Designing an antibody against trafficking protein particle complex subunit 2

How can an antibody grip a site made largely of loops, where oily side chains lie among charges and exposed backbone? Burying the oily groups is favorable, but polar groups stripped of water need new partners. That is the problem posed by trafficking protein particle complex subunit 2 from Rhodophyta.

Target sequence, possibly one domain of the protein: MPTLAIVSPNDRPVFEATFPQAFAGKHVVVEQLVLHSSLDMVDEKMWDTRDMYLRVVDRYHDQSISAFVTPSNYRFLLLHDTGEEDGIKHFFTDLHDLFIKATLNPLYVESEPIRSTSFHDKVMLLARKYL

Starting antibody Fv: VH: QVELVQSGAEVKKPGESLKISCKGSGYTFTKYDIGWVRQAPGKGLEWMGIIDPKESDTRYSPSFQGQVTISADKSISTAYLQWSSLKASDTAMYYCARMRGRIAGNPLAYWGQGTLVTVSS VL: DIALTQPASVSGSPGQSITISCTGTSSDIDDLDFVSWYQQHPGKAPKLMIYEDSERPSGVSNRFSGSKSGNTASLTISGLQAEDEADYYCSSIDFKNERIVFGGGTKLTVL

Modelled complex:
Amino acid sequence: MPTLAIVSPNDRPVFEATFPQAFAGKHVVVEQLVLHSSLDMVDEKMWDTRDMYLRVVDRYHDQSISAFVTPSNYRFLLLHDTGEEDGIKHFFTDLHDLFIKATLNPLYVESEPIRSTSFHDKVMLLARKYL
Amino acid sequence: QVELVQSGAEVKKPGESLKISCKGSGYTFTKYDIGWVRQAPGKGLEWMGIIDPKESDTRYSPSFQGQVTISADKSISTAYLQWSSLKASDTAMYYCARMRGRIAGNPLAYWGQGTLVTVSS
Amino acid sequence: DIALTQPASVSGSPGQSITISCTGTSSDIDDLDFVSWYQQHPGKAPKLMIYEDSERPSGVSNRFSGSKSGNTASLTISGLQAEDEADYYCSSIDFKNERIVFGGGTKLTVL
């Protein structure tokens, strides 16, 4: 089951989501700690490229962890098993736009969880569109 | 181009077995679920079940649970629908269809041409 | 379990608009999740016309539009043409019971 984490510069989770796949098979919920264990790989990969989209940075069993790093050092981590690079890149790019809008809200506190149901619902629609 | 090509029409007698096929091309077969849909002559569409060809995980409609077997052979990008003992009431058109996307809430978007199964004495 | 109810038939004249309804019924009262619409010409496989209540796949005419309010979805066909004569099915996903549900179908006749 595809799984997303957004992690602050201080390694604190600010958003977590899972994206149910279609009906065949019940996927076990992957622990968010698996995604957070990839942060060291993200930091290493950042030295290899100038792009915000880092592509696949780690693996977990038969799944890949793809990463995207914002200019403010928030890390987007996606666990997936069959996403195409273009779809994942579009997902992260549009997620970044949503993230900017959510974090520019005057009521948002830096590094705190994003609690907006509107943000959550829009992220679910992005996953359905691109993943 | 995404394409699903089904096996040809079948004429069978009650009690006979049958396995019909659906071959996917133009995409990575293991990445998308394949559903089976029945349409009896002059009737509507009925969802029979769905398979994840990567894990071979299946989900059946309650009306078809235990009545058919859905399977896949990912090495040849092919899904199957089979009966161990056909009944006259199994006379119908059978479609395979691929999901539009991988995330739940996506519809069946790419359809095979159909396989007509006729079961008569 | 969710069942989807459609009218058995509708008719319209060329150039007019028609609307086909799809109403969810259940032993538990829940709003419908996303609704899709399929067009089927005689002897042909169904074609996806609308998904996510109102989204059109690439290649589908903007004469076809979808909407949903509560547990009733609607397919509207504007500028009706002879080739629109077909059977139309709504579909939804029953996530609680993990199944795909089709409506009974509506025969559209273009007079």
């Amino acid at each position: 089951m595809p799984t997303l984490a957004i992690v602050s510069p201080n390694d604190r989770p600010v958003f977590e989501a899972t994206f149910p796949q279609a009906f065949a098979g019940k996927h076990v919920v992957v622990e968010q700690l698996v995604l957070h264990s990839s942060l060291d790989m993200v930091d290493e990969k950042m030295w290899d490229t100038r792009d915000m989209y880092l592509r696949v940075v780690d693996r977990y069993h038969d799944q890949s962890i793809s990463a995207f790093v914002t200019p403010s050092n928030y890390r987007f981590l996606l666990l997936h098993d069959t996403g195409e690079e273009d779809g994942i890149k579009h997902f992260f790019t549009d997620l970044h736009d949503l993230f900017i809008k959510a974090t520019l809200n005057p009521l948002y506190v830096e590094s705190e969880p994003i609690r907006s149901t509107s943000f959550h619902d829009k992220v679910m629609l992005l996953a359905r569109k691109y993943l | 181009q995404v394409e699903l090509v089904q096996s040809g029409a079948e004429v069978k007698k009650p009690g006979e077995s049958l396995k019909i096929s659906c071959k996917g091309s133009g995409y990575t077969f293991t990445k998308y679920d394949i559903g089976w849909v029945r349409q009896a002559p002059g009737k509507g569409l009925e969802w029979m079940g769905i398979i994840d060809p990567k894990e071979s995980d299946t989900r059946y409609s309650p009306s078809f649970q235990g009545q058919v077997t859905i399977s896949a052979d990912k090495s040849i990008s092919t899904a199957y629908l089979q009966w161990s003992s056909l009944k006259a009431s199994d006379t119908a058109m059978y479609y395979c269809a691929r999901m539009r996307g991988r995330i739940a809430g996506n519809p069946l978007a790419y359809w095979g041409q159909g396989t007509l199964v006729t079961v008569s004495s | 379990d969710i069942a989807l109810t459609q009218p058995a038939s509708v008719s319209g004249s060329p150039g007019q608009s028609i609307t086909i309804s799809c109403t969810g019924t259940s032993s538990d009262i829940d709003d419908l999740d996303f609704v899709s619409w399929y067009q089927q010409h005689p002897g042909k496989a169904p074609k996806l016309m609308i998904y996510e209540d109102s989204e059109r796949p690439s290649g589908v005419s903007n004469r076809f539009s979808g909407s949903k309010s509560g547990n009733t979805a609607s397919l509207t066909i504007s500028g009706l043409q002879a080739e629109d004569e077909a059977d139309y099915y709504c579909s939804s996903i029953d996530f609680k019971n993990e199944r795909i549900v089709f409506g009974g179908g509506t025969k559209l006749t273009v007079l």

The structures and outcomes here are all computed, so every verdict rests on a predicted interface and none on an experiment. H: and L: mark the antibody's heavy and light chains, each numbered sequentially, and residues without a prefix belong to the target. Each round mutates the best design so far and is compared with it.

Round 1: What does H:p.Asp57Glu + H:p.Asn106Gly + L:p.Glu98Asp do?

Result: It underperforms the start in silico. Acids in CDR-H2 and CDR-L3 change length and CDR-H3 loses an amide, but neither design docks reliably enough for contacts to explain the drop.

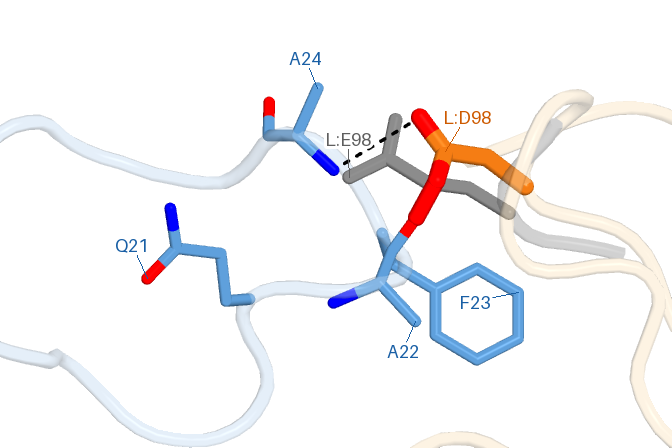
L:p.Glu98Asp near target Gln21 to Ala24, with the earlier binder laid onto the new pose (old side chain gray, new orange, target blue). Here and below, any dashes link polar atoms that lie close in one sampled model; the text goes by what most predictions agree on, which may be fewer bonds.

Round 2: How does H:p.Arg100Gln + L:p.Ile93Val fare?

Result: This pair also underperforms. CDR-H3 loses a positive charge and CDR-L3 a little bulk, with the placement uncertain before and after.

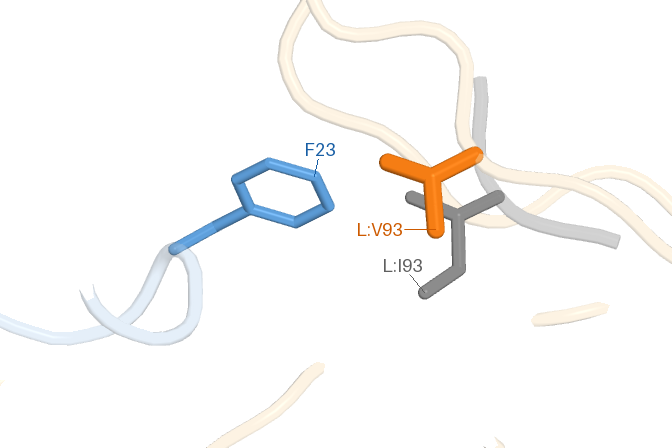
L:p.Ile93Val with target Phe23.

Round 3: What about H:p.Ile103Thr + H:p.Gly105Ala + L:p.Ile93Asn?

Result: The variant underperforms. Isoleucines in CDR-H3 and CDR-L3 give way to polar residues and a glycine gains a methyl group, but there are no trustworthy contacts to interpret.

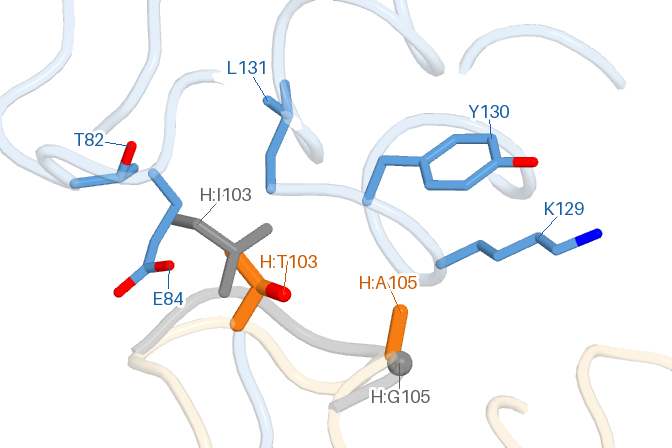
H:p.Ile103Thr + H:p.Gly105Ala with target Thr82, Glu84 and Lys129 to Leu131, the earlier binder laid onto the new pose.

Round 4: What comes of H:p.Gly105His + L:p.Ile100Glu?

Result: It underperforms, leaving the start as the best design so far. A ring in CDR-H3 and an acid in CDR-L3 still yield no dependable pose.

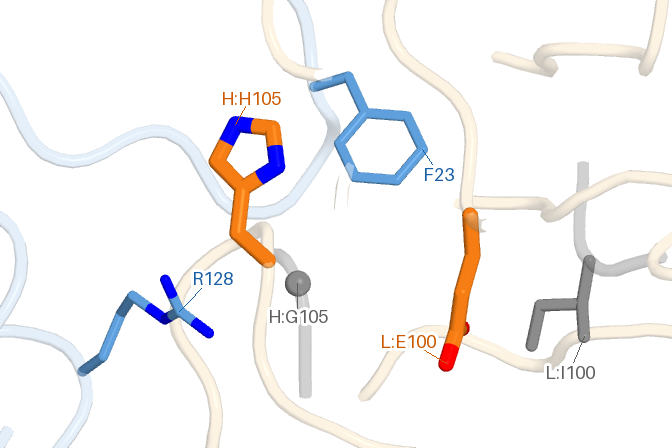
H:p.Gly105His + L:p.Ile100Glu with target Phe23 and Arg128.

Round 5: How does H:p.Asp33Pro + H:p.Asp57Ser + H:p.Arg102Ser compare?

Result: It outperforms the start in silico by a wide margin, and all three mutations carry forward. A well-defined pose appears. H:Pro33 in CDR-H1 rests against Gln21, while H:Ser57 in CDR-H2 grazes Ala22 and Ala24. In CDR-H3, H:Ser102 hydrogen-bonds through its backbone to Gln21, and through both backbone and side chain to the backbone of Leu131. Removing two acids may make this uncharged stretch of target loop cheaper to bury, though no single mutation can take the credit.

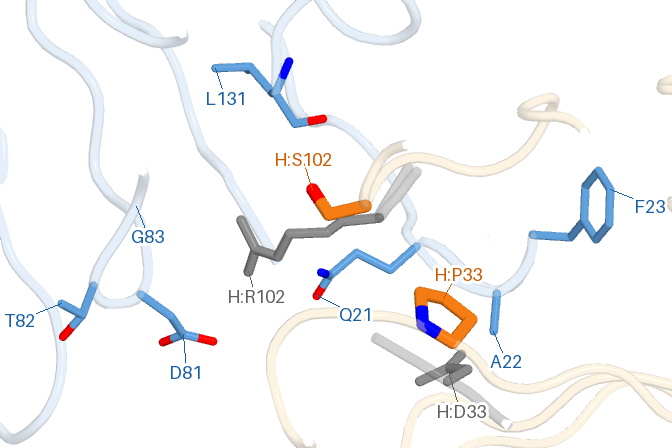
H:p.Arg102Ser + H:p.Asp33Pro with target Gln21 to Phe23, Asp81 to Gly83 and Leu131.

Round 6: What happens with L:p.Asp33Tyr + L:p.Glu98Val?

Result: The design underperforms heavily and is set aside. Previously L:Asp33 in CDR-L1 forms a salt bridge with Arg128, and L:Glu98 in CDR-L3 lies against Phe23. With both acids replaced the pose becomes uncertain, suggesting that at least one helps hold it.

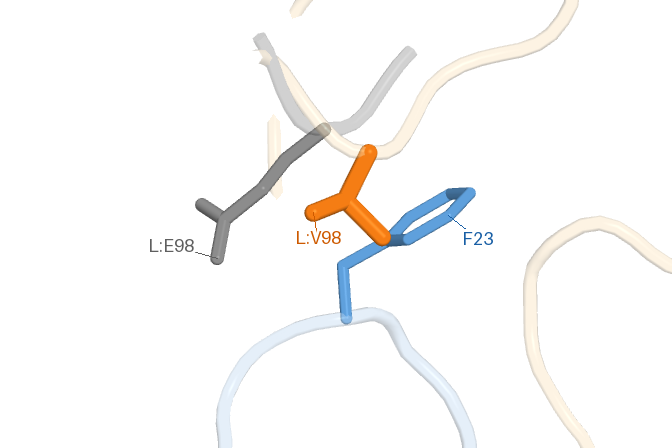
L:p.Glu98Val beside target Phe23, the variant laid onto the earlier pose.

Round 7: Where does H:p.Thr58Ile + H:p.Ser102Arg lead?

Result: It strongly outperforms the round 5 design in silico, and both mutations stay. The pose shifts. The restored H:Arg102 trades serine's hydrogen bonds with Leu131 for packing against it, forms a salt bridge with Asp81, hydrogen-bonds to Gln21 and pairs backbones with Ala22. Arginine's reach and charge plausibly let it serve an oily residue and an acid together.

Elsewhere, H:Met99 gains packing against Phe23, H:Ala104 against Pro20 and L:Phe34 against Arg128, while H:Lys31, H:Pro33 and H:Ala104 lose contacts with Gln21. Position H:58 in CDR-H2 makes no lasting target contact before or after, although it could contribute indirectly.

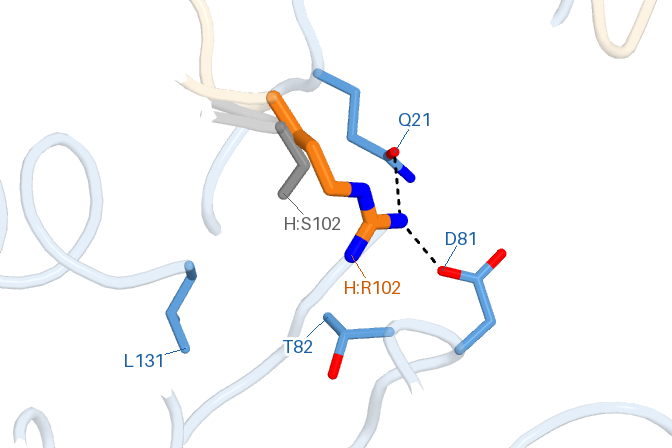
H:p.Ser102Arg with target Gln21, Asp81, Thr82 and Leu131.

Round 8: What is the effect of H:p.Asn106Asp + L:p.Glu52Ile?

Result: It underperforms the round 7 design by far. H:Asn106 hydrogen-bonds to the backbone of Arg128, whereas aspartate, lacking the amide's donor group, only brushes that residue. In CDR-L2, isoleucine keeps the packing of L:Glu52 against Arg128 but loses its salt bridge. New backbone hydrogen bonds from H:Arg102 to Leu131 and H:Ala104 to Arg128 apparently cannot compensate.

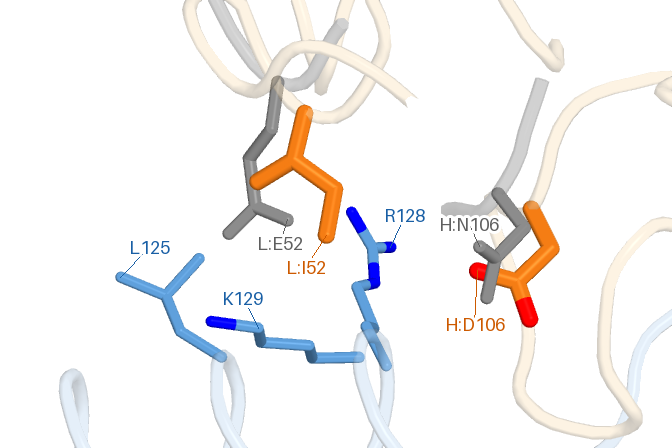
L:p.Glu52Ile + H:p.Asn106Asp with target Leu125, Arg128 and Lys129.

Round 9: How does H:p.Arg102Ile + H:p.Ile103Leu + L:p.Glu52Met turn out?

Result: The combination greatly underperforms. H:Ile102 keeps the backbone bond to Ala22, adds one to Leu131 and touches Pro2 and Gln21, but cannot pair with Asp81. H:Leu103 retains isoleucine's contacts and also reaches Pro2 and Gln21. L:Met52 leaves Arg128 for Lys129, and H:Ala104 exchanges its hold on Pro20 for a hydrogen bond to Arg128.

New salt bridges join L:Asp33 to Arg128 and L:Glu55 to Lys129. Even so, the interactions lost seem to matter more than those gained.

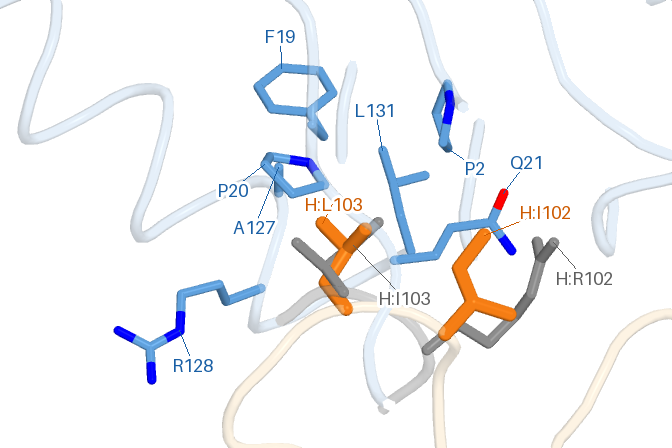
H:p.Ile103Leu + H:p.Arg102Ile with target Pro2, Phe19 to Gln21, Ala127, Arg128 and Leu131.

Round 10: What follows from H:p.Arg102Ser + H:p.Gly105Glu?

Result: It underperforms sharply, and no reliable pose remains. Serine removes the charge that pairs with Asp81, while glutamate adds bulk where H:Gly105 just skims Arg128. Since H:Ser102 is compatible with docking in round 5, crowding or backbone strain at H:105 may share the blame.

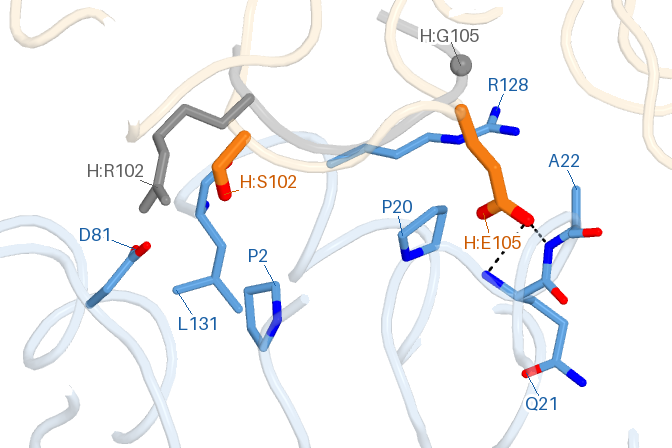
H:p.Arg102Ser + H:p.Gly105Glu with target Pro20 to Ala22, Asp81, Arg128 and Leu131.

Round 11: And H:p.Arg59Thr + L:p.Arg99Leu?

Result: This variant underperforms by a large margin. Beforehand, H:Arg59 in CDR-H2 presses against Phe23 and L:Arg99 in CDR-L3 lightly touches it; afterward the placement is unclear. Arginine's long chain and flat tip can cover an aromatic ring, which the shorter replacements may fail to reach.

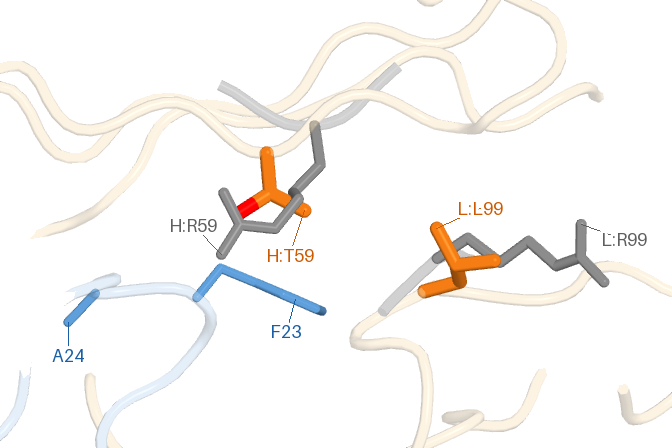
H:p.Arg59Thr + L:p.Arg99Leu with target Phe23 and Ala24.

Round 12: What does H:p.Asp52Tyr + H:p.Met99Thr bring?

Result: In silico it underperforms severely, losing its defined pose. H:Asp52 in CDR-H2 sits at the edge of Phe23, Ala24 and Gly25, where tyrosine may be too large. In CDR-H3, short, polar threonine probably cannot replace H:Met99 against Phe23.

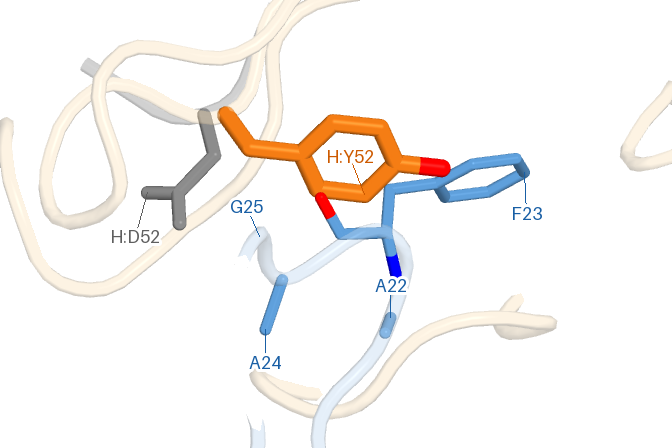
H:p.Asp52Tyr with target Ala22 to Gly25, the variant laid onto the earlier pose.

Round 13: How does H:p.Pro33Asp + H:p.Met99Val do?

Result: It falls far short of the best design so far, and its docking is unreliable. Both H:Pro33 and H:Met99 lie against Phe23. A charge beside that ring, a shorter branched side chain, or both may spoil the pocket.

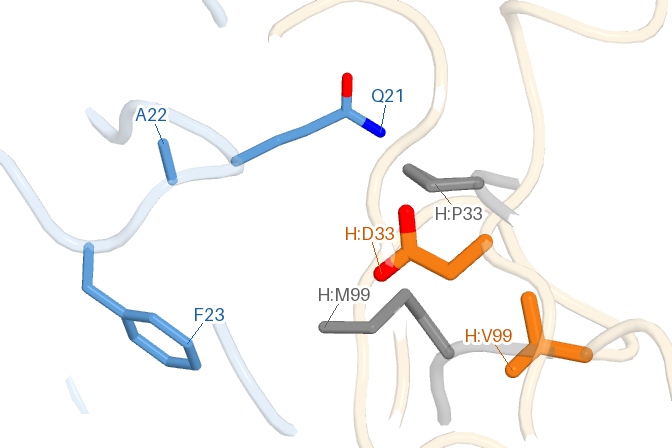
H:p.Pro33Asp + H:p.Met99Val with target Gln21 to Phe23.

Round 14: What happens under H:p.Arg100Asn + H:p.Asn106Met?

Result: The pair underperforms heavily and cannot be placed with confidence. H:Arg100 and H:Asn106 both hydrogen-bond to the backbone of Arg128. Asparagine may be too short to stand in for the first, and methionine has no side-chain donor to replace the second.

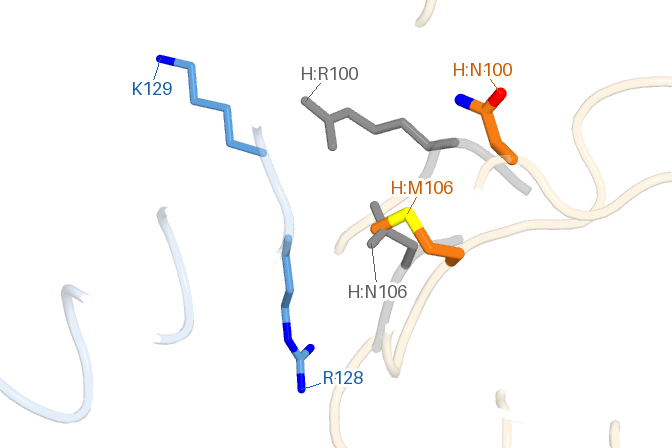
H:p.Arg100Asn + H:p.Asn106Met with target Arg128 and Lys129.

Which design is best overall? The round 7 design, which far outperforms the start in silico. Its net change is H:p.Asp33Pro + H:p.Asp57Ser + H:p.Thr58Ile, since H:102 returns to arginine.

Final sequence: VH: QVELVQSGAEVKKPGESLKISCKGSGYTFTKYPIGWVRQAPGKGLEWMGIIDPKESSIRYSPSFQGQVTISADKSISTAYLQWSSLKASDTAMYYCARMRGRIAGNPLAYWGQGTLVTVSS VL: DIALTQPASVSGSPGQSITISCTGTSSDIDDLDFVSWYQQHPGKAPKLMIYEDSERPSGVSNRFSGSKSGNTASLTISGLQAEDEADYYCSSIDFKNERIVFGGGTKLTVL

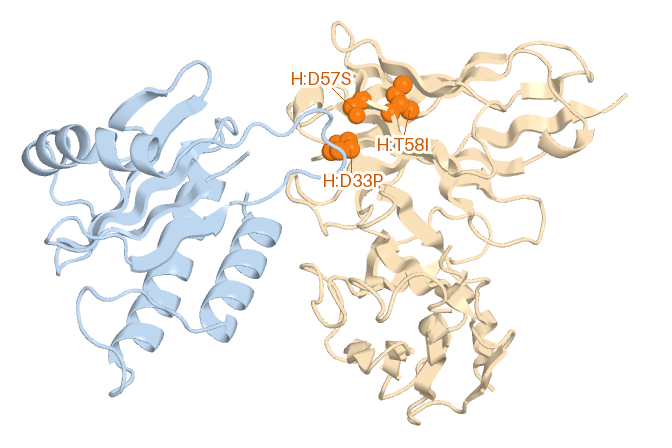
The whole final complex, target pale blue and binder pale orange, with side chains that differ from the start as orange spheres.

What does this target want from a binder? The predictions favor a pocket around Phe23, lined by nonpolar H:Pro33, H:Ile50, H:Met99 and L:Ile100 and the long side chains of H:Arg59 and L:Glu98. At Arg128 they favor an acid at L:52, aromatic packing from L:Phe34, and hydrogen-bond donors at H:100 and H:106 to meet the target backbone. Around Asp81 they favor basic residues: H:Arg102 and H:Lys54 form salt bridges, and H:Lys31 bonds to the backbone of Asp81 and Thr82. Hydrophobic H:Ile103 settles among Phe19, Ala127, Arg128 and Leu131, while small H:Ala104 pairs backbones with Pro20.

The predictions disfavor combinations that shorten or add charge to the Phe23 pocket, add bulk at H:52 or H:105, or swap the polar partners of Asp81 and Arg128 for oily residues. Because every round changes several positions, each of these preferences remains an inference.